# Editing a nanobody against a bacterial GIY-YIG nuclease family protein

Target: MTPATPPEGLRRALAHAGLEAALPGPGDLDLLPGTAGAYALILNLEHGVRVDRPPSAAGTLPEGWYVYAGSARGPGGIRARLARHFRTEKRPHWHIDQLTCAPGVRLWGSPAPDIRECDLVAKMSRLESFRTALPGFGSSDCRTCKGHLLVWEAKAGPSAAVRGI

Starting nanobody, numbered sequentially along the chain: QVQLQESGGGLVQAGGSLRLSCAASAASFDINLMGWYRQAPGKERAAAAAATSLGLLLAADSVKGRFTISRDNAKNTVYLQMNSLKPEDTAVYYCAAQVLGSRYFEYWGQGTQVTVSS

Folding the sequences together gives this model.
């Protein structure tokens, strides 16, 4: 099976939110910001993944393309957080680890240091190609977003079309 | 297939400046990142700076404030302005390109030597 790469339509949708699917390799970590800020994970699920934490946002995610928005506030900032998400062995800690540690899930990352996490979600949610995947997932500190895990759905029209147009 | 051609290396005194450039010769490919890596004698190759096609500029901590990357998408060319050069900046500098959202830089130039004398 040929490994999937982010589809062109997804890349265009991400670009309208100021994101690119740039995934660090072993020699690339120093390029990532060491400061606090927001980021996105781009995930390809080759198989369905069961999410059961938190129980209020449980469900089975079908195969497909997803985008998760998060924030890094601890030591090492965005660089350290994305580096941890890309490791193949780690003790689960974050709810998103249910996806990043699942078999058949591939990851890409994009730093987003100049935007708040909730504003990033809001930008993406305006596009017709994005929908909330699991209401409440990743958004416990957010008062306006339906969830911070989005599913990307290929559309016949422009991938960056805004809802209601 | 992407081919990368670097230019601008050479010998310079400490405190001086150099400007590297790298042109990609496969205009039909979607190039996501273009950037510069360097390999000092006896060291592993390490990232110095990169630019996305949307204008996000990334730089390693060791060169921030001294090196400035810029990108001209119309020419598929990336530039590295290196100021306040130090002897520890002596290295072979490689241009690299990442296509189609791939996880790794897939295309590499032949490298250009930068030597900073004390």
């Amino acid at each position: 099976m040929t490994p999937a790469t982010p589809p062109e339509g997804l890349r265009r949708a991400l670009a309208h939110a100021g994101l690119e699917a740039a995934l660090p390799g072993p020699g690339d970590l120093d390029l990532l910001p060491g400061t606090a800020g927001a980021y996105a994970l781009i995930l390809n699920l080759e198989h369905g993944v069961r999410v059961d934490r938190p129980p209020s946002a449980a469900g089975t995610l079908p195969e497909g393309w997803y985008v998760y928005a998060g924030s890094a506030r601890g030591p090492g900032g965005i660089r350290a957080r994305l580096a941890r998400h890309f490791r193949t062995e780690k003790r689960p800690h974050w709810h998103i680890d249910q996806l990043t540690c699942a078999p058949g899930v591939r990851l890409w990352g994009s730093p987003a240091p100049d935007i708040r996490e909730c504003d990033l979600v809001a930008k993406m949610s305006r596009l017709e190609s994005f929908r909330t995947a699991l209401p409440g997932f990743g958004s416990s500190d957010c008062r306006t977003c339906k969830g911070h895990l989005l599913v990307w759905e290929a559309k016949a029209g422009p991938s960056a079309a805004v809802r209601g147009i | 297939q992407v081919q990368l051609q670097e230019s601008g290396g050479g010998l310079v005194q400490a405190g001086g400046s150099l400007r590297l450039s790298c042109a990609a010769s496969a205009a039909s490919f979607d190039i996501n990142l273009m950037g510069w890596y360097r390999q000092a004698p006896g060291k592993e190759r390490a990232a110095a700076a990169a630019a996305t096609s949307l204008g996000l500029l990334l730089a390693a901590d060791s060169v921030k404030g001294r090196f400035t990357i810029s990108r001209d998408n119309a020419k598929n060319t990336v530039y590295l302005q290196m100021n306040s050069l130090k002897p520890e900046d002596t290295a072979v500098y490689y241009c690299a390109a990442q296509v189609l959202g791939s996880r790794y830089f897939e295309y590499w130039g032949q490298g250009t030597q930068v030597t900073v004398s004390s």

All structures and outcomes here are computational predictions, not measurements.

## Design 1: L54V

L54 lies in CDR2 of the starting binder, which has no reliable pose to read contacts from. If we introduce L54V, should we expect an improvement?

Result: Yes, an improvement is predicted, and this becomes the incumbent. V54 rests against target A15. A compact hydrophobic side chain may fit this helix surface more easily.

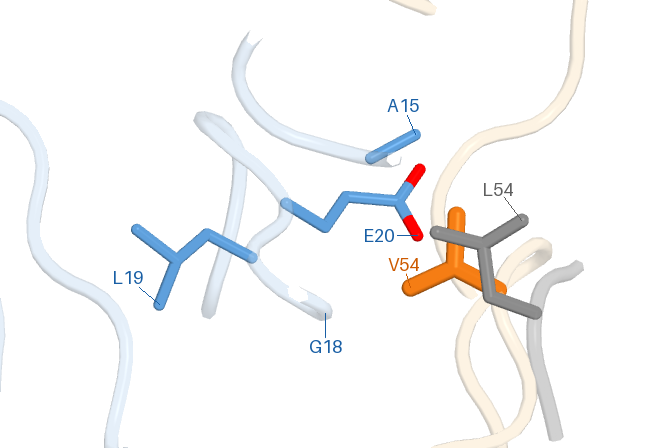
L54V beside target A15, G18, L19 and E20, with the old side chain gray, the new one orange and the target's residues blue. These views use one predicted model apiece and draw its polar contacts as dashes; the description keeps to bonds found in a majority of the models.

## Design 2: R103G

In CDR3, R103 hydrogen-bonds to the backbones of target G25 and L107. Is R103G predicted to be better, worse or equivalent?

Result: Worse, so the incumbent stays. The model no longer places the binder reliably, perhaps because the arginine anchored this pose.

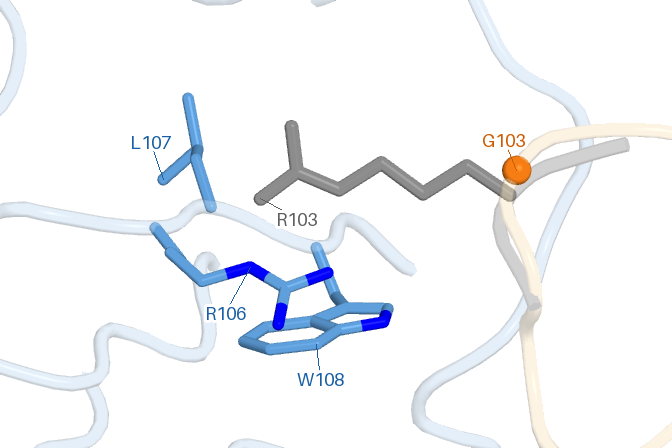
R103G laid onto the earlier pose, with target R106, L107 and W108.

## Design 3: Q98K/R103G

CDR3's Q98 only grazes target A22, L23 and P24, while R103 bonds to target G25 and L107. Is Q98K/R103G predicted to improve on the incumbent?

Result: Yes, a large improvement, and both edits carry forward. The pose shifts: K98 forms a salt bridge with target D28, and G103 just brushes target T5. Binder N32 gains a hydrogen bond to target E20, and binder L100 meets target T5 and P6. Binder S53 loses its backbone bond to target E20, and binder F105 leaves target D28. Since R103G alone hurts, the new charge pair probably makes the difference, although Q98K is not tested alone.

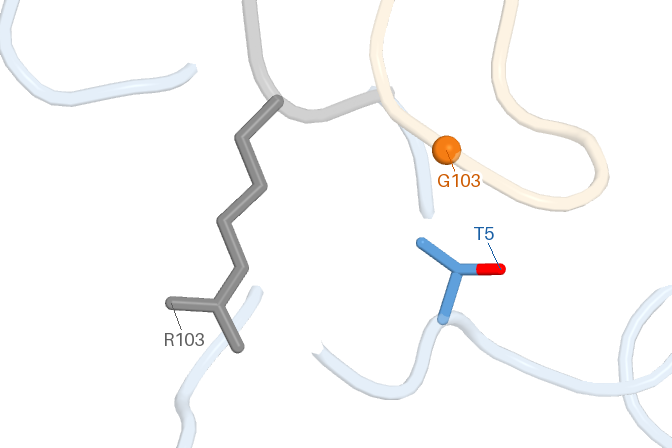
R103G near target T5, with the old binder laid onto the new pose.

## Design 4: S102G

S102 in CDR3 lightly touches target T2 and T5. If we introduce S102G, should we expect a gain?

Result: No, expect no meaningful change, and the incumbent stays. G102 still skims target T5, suggesting that the serine side chain contributes little.

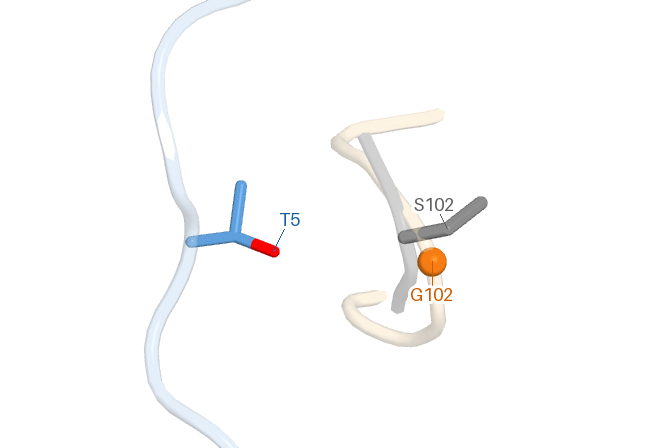
S102G beside target T5.

## Design 5: G101R

G101 in CDR3 makes a backbone hydrogen bond to target T5. How should G101R fare: better, worse or equivalent?

Result: Better in the prediction, and it joins the incumbent. R101 keeps that bond and adds a backbone bond to target R11, despite bringing two positive charges close. Replacing flexible glycine may steady the loop enough to outweigh the repulsion.

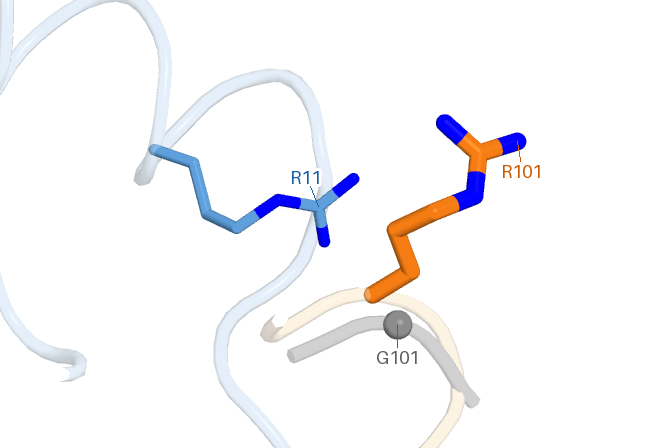
G101R beside target R11.

## Design 6: T52Y/S53Y

In CDR2, T52 lies against target E20, which S53 only grazes. Is T52Y/S53Y predicted to beat the incumbent?

Result: No, it is a large step backward. Y52 still meets target E20, Y53 forms a backbone hydrogen bond with it, and binder L56 reaches target P113. But binder N32 loses target A22, and binder L58 loses target L23. The added bulk may push neighbors off the surface, though this design cannot separate the two edits.

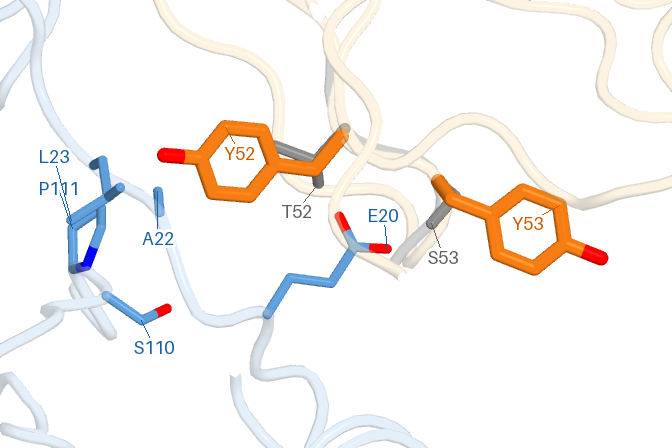
T52Y/S53Y with target E20, A22, L23, S110 and P111.

## Design 7: L56F

L56 in CDR2 sits against target P111. Should we expect L56F to improve the binder?

Result: No, expect a steep decline. F56 spreads across target E20, P111 and P113, while binder V54 loses target G18. The ring touches more residues but probably unseats the loop.

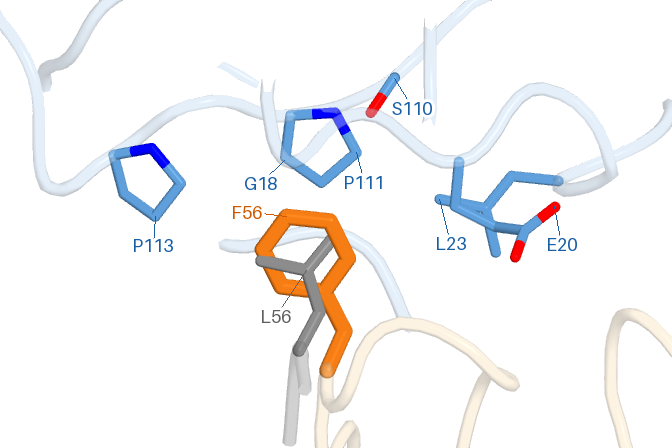
L56F with target G18, E20, L23, S110, P111 and P113.

## Design 8: T52Y

The incumbent's T52 contacts target E20. Is T52Y on its own predicted to be better, worse or equivalent?

Result: Much worse. Y52 stays on target E20 and binder L56 gains target P113, but binder L33 and L58 both lose target L23. This edit alone suffices for a large decline, probably because its bulk disrupts that cluster of leucines.

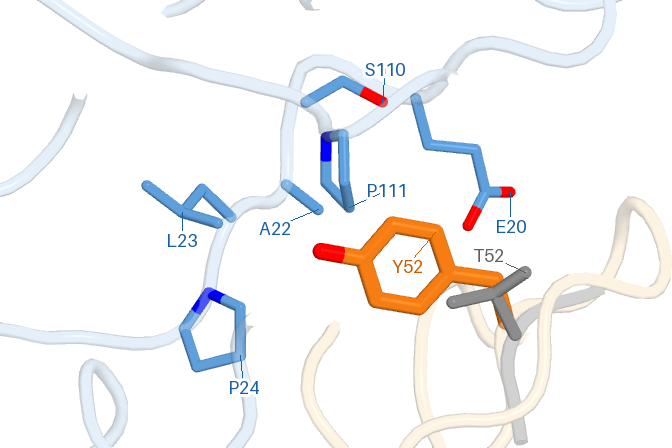
T52Y with target E20, A22, L23, P24, S110 and P111.

## Design 9: N32R/L58F

N32 in CDR1 hydrogen-bonds to target E20 and nestles against it and target A22. L58 in CDR2 contacts target L23 and L31. Would N32R/L58F be a predicted advance on the incumbent?

Result: No, it falls far behind, with no dependable pose. Both replacements are larger and could crowd close contacts, but neither can be singled out.

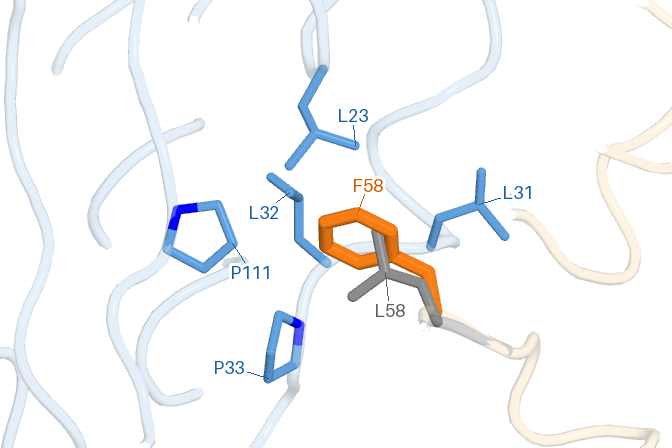
L58F laid onto the earlier pose, with target L23, L31, L32, P33 and P111.

## Design 10: L56G

L56 supplies CDR2's hydrophobic contact with target P111. If we introduce L56G, should we expect an improvement?

Result: No, expect a large decline. G56 holds no consistent contact, and binder R101 loses its backbone bond to target R11. Removing the side chain probably leaves target P111 uncovered and loosens the wider fit.

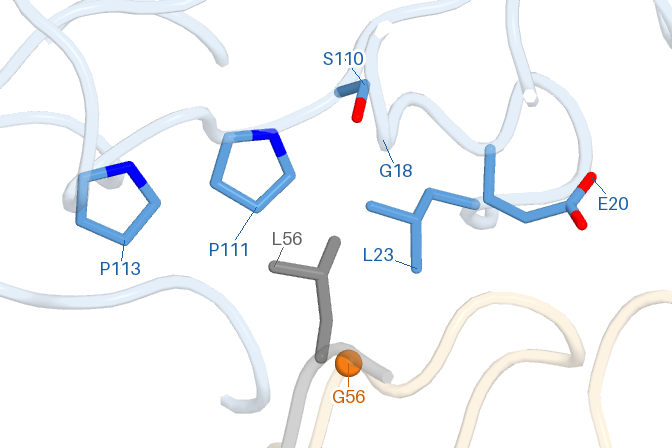
L56G with target G18, E20, L23, S110, P111 and P113.

## Design 11: L33M/L100F

L33 in CDR1 rests on target L23. L100 in CDR3 covers target T5, P6, A21 and A22 and makes a backbone hydrogen bond to target R11. Is L33M/L100F predicted to be better, worse or equivalent?

Result: Far worse. M33 keeps target L23, while F100 contacts target T5, P6, R11 and A22 but not A21. Both backbone bonds to target R11, from binder positions 100 and 101, disappear. The ring may displace CDR3, though L33M could also contribute.

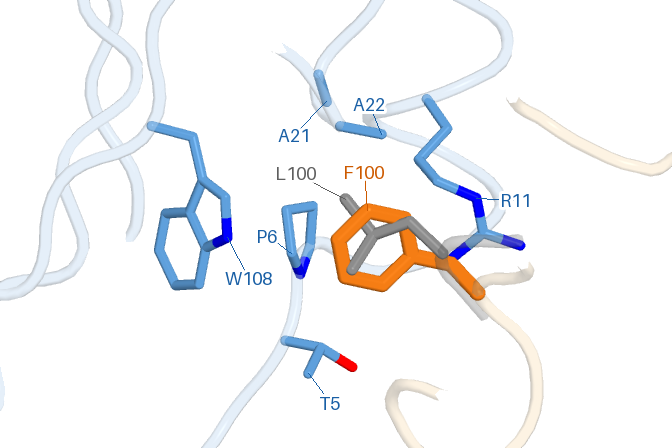
L100F with target T5, P6, R11, A21, A22 and W108.

## Design 12: S53N/L100D

CDR2's S53 skims target E20. CDR3's L100 lies among target T5, P6, A21 and A22, with a backbone bond to target R11. Is S53N/L100D predicted to surpass the incumbent?

Result: No, it is a major setback, and the pose becomes uncertain. Burying a charge in a largely nonpolar patch is a plausible cause, but the effect of S53N is unresolved.

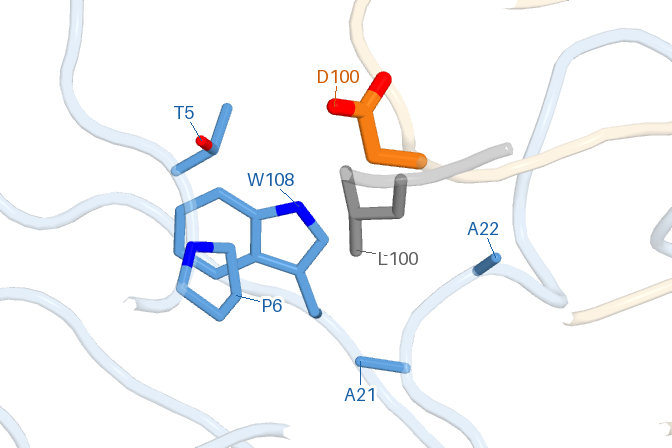
L100D laid onto the earlier pose, with target T5, P6, A21, A22 and W108.

## Design 13: K98L

K98 in CDR3 forms a salt bridge with target D28 and hydrogen-bonds to the backbone of target P26. Should we expect K98L to help?

Result: No, expect a sharp decline. L98 can make neither bond and merely brushes target D28. Binder L56 also loses target P111, and binder L58 loses target L23, suggesting that the lysine holds the whole binder in position.

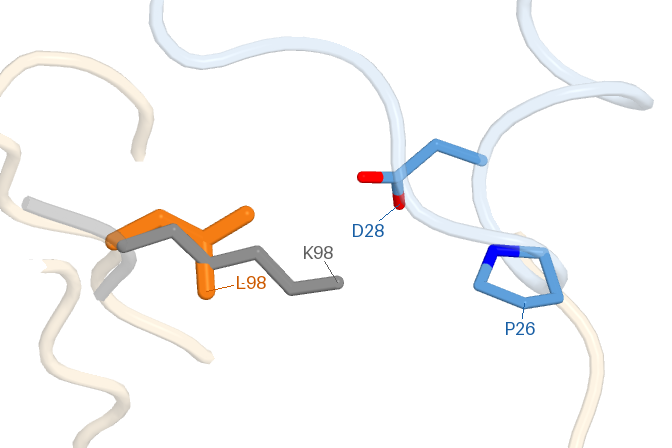
K98L with target P26 and D28.

## Design 14: L56V

CDR2's L56 leans on target P111. How should L56V fare: better, worse or equivalent?

Result: Much worse in the prediction. V56 misses target P111 and only grazes target G18. With phenylalanine, glycine and valine all declining, this position seems to need leucine's particular reach and shape.

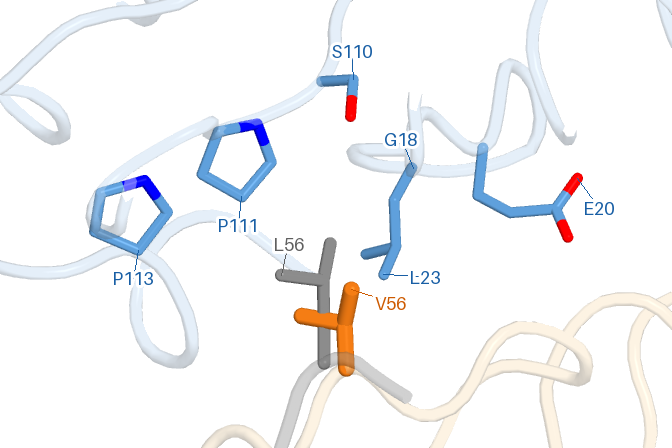
L56V with target G18, E20, L23, S110, P111 and P113.

## Design 15: L100V

L100 in CDR3 contacts target T5, P6, A21 and A22, and makes a backbone bond to target R11. Is L100V predicted to improve on the incumbent?

Result: No, it is roughly equal, and the incumbent stays. V100 keeps that bond and lies against target T5, R11 and A22. Binder Y37 gains packing with target D28, and binder V54 with target E20, perhaps offsetting the loss of target P6 and A21.

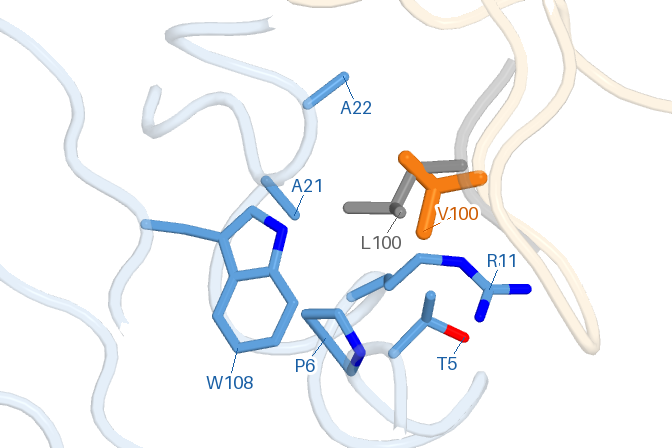
L100V with target T5, P6, R11, A21, A22 and W108.

## What this target wants from a binder

The best design is design 5, carrying L54V/Q98K/G101R/R103G. It is predicted to be far better than the start, with a confidently modelled interface.

Its sequence: QVQLQESGGGLVQAGGSLRLSCAASAASFDINLMGWYRQAPGKERAAAAAATSVGLLLAADSVKGRFTISRDNAKNTVYLQMNSLKPEDTAVYYCAAKVLRSGYFEYWGQGTQVTVSS

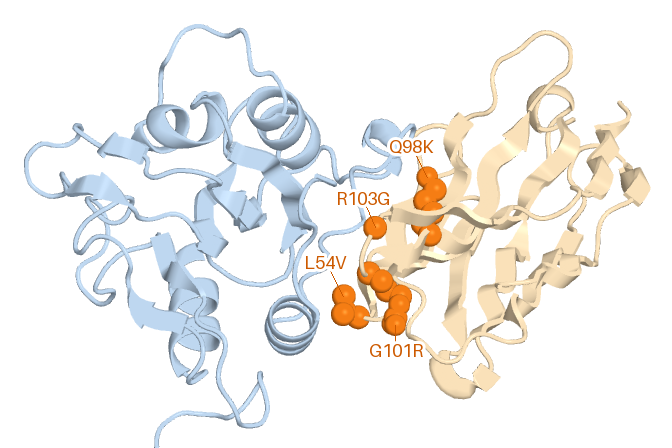
The final complex, target pale blue and binder pale orange, with side chains that differ from the start as orange spheres.

In the binder's CDR3, the predictions favor lysine at 98, pairing with target D28 and the backbone of target P26. Position 100 suits leucine or valine, and arginine beats glycine at 101, with both positions making backbone bonds to target R11. Position 102 tolerates serine or glycine, while glycine at 103 is supported only alongside K98.

In CDR1 and CDR2, they favor modest side chains: binder N32 and T52 at target E20, valine at 54 against target A15 and G18, and leucine at 56 on target P111. Binder L33 and L58 cover target L23, a contact lost in several poor designs. The binder's framework adds untested contacts: Y37 hydrogen-bonds to target D28, A47 and A50 meet target L31, and D61 forms a salt bridge with target R79.

The predictions argue against tyrosine at binder position 52, resizing L56, and giving up the charge at 98. Enlarging residues 32 and 58, or putting a ring or an acid at 100, is also suspect, though those edits appear only in pairs.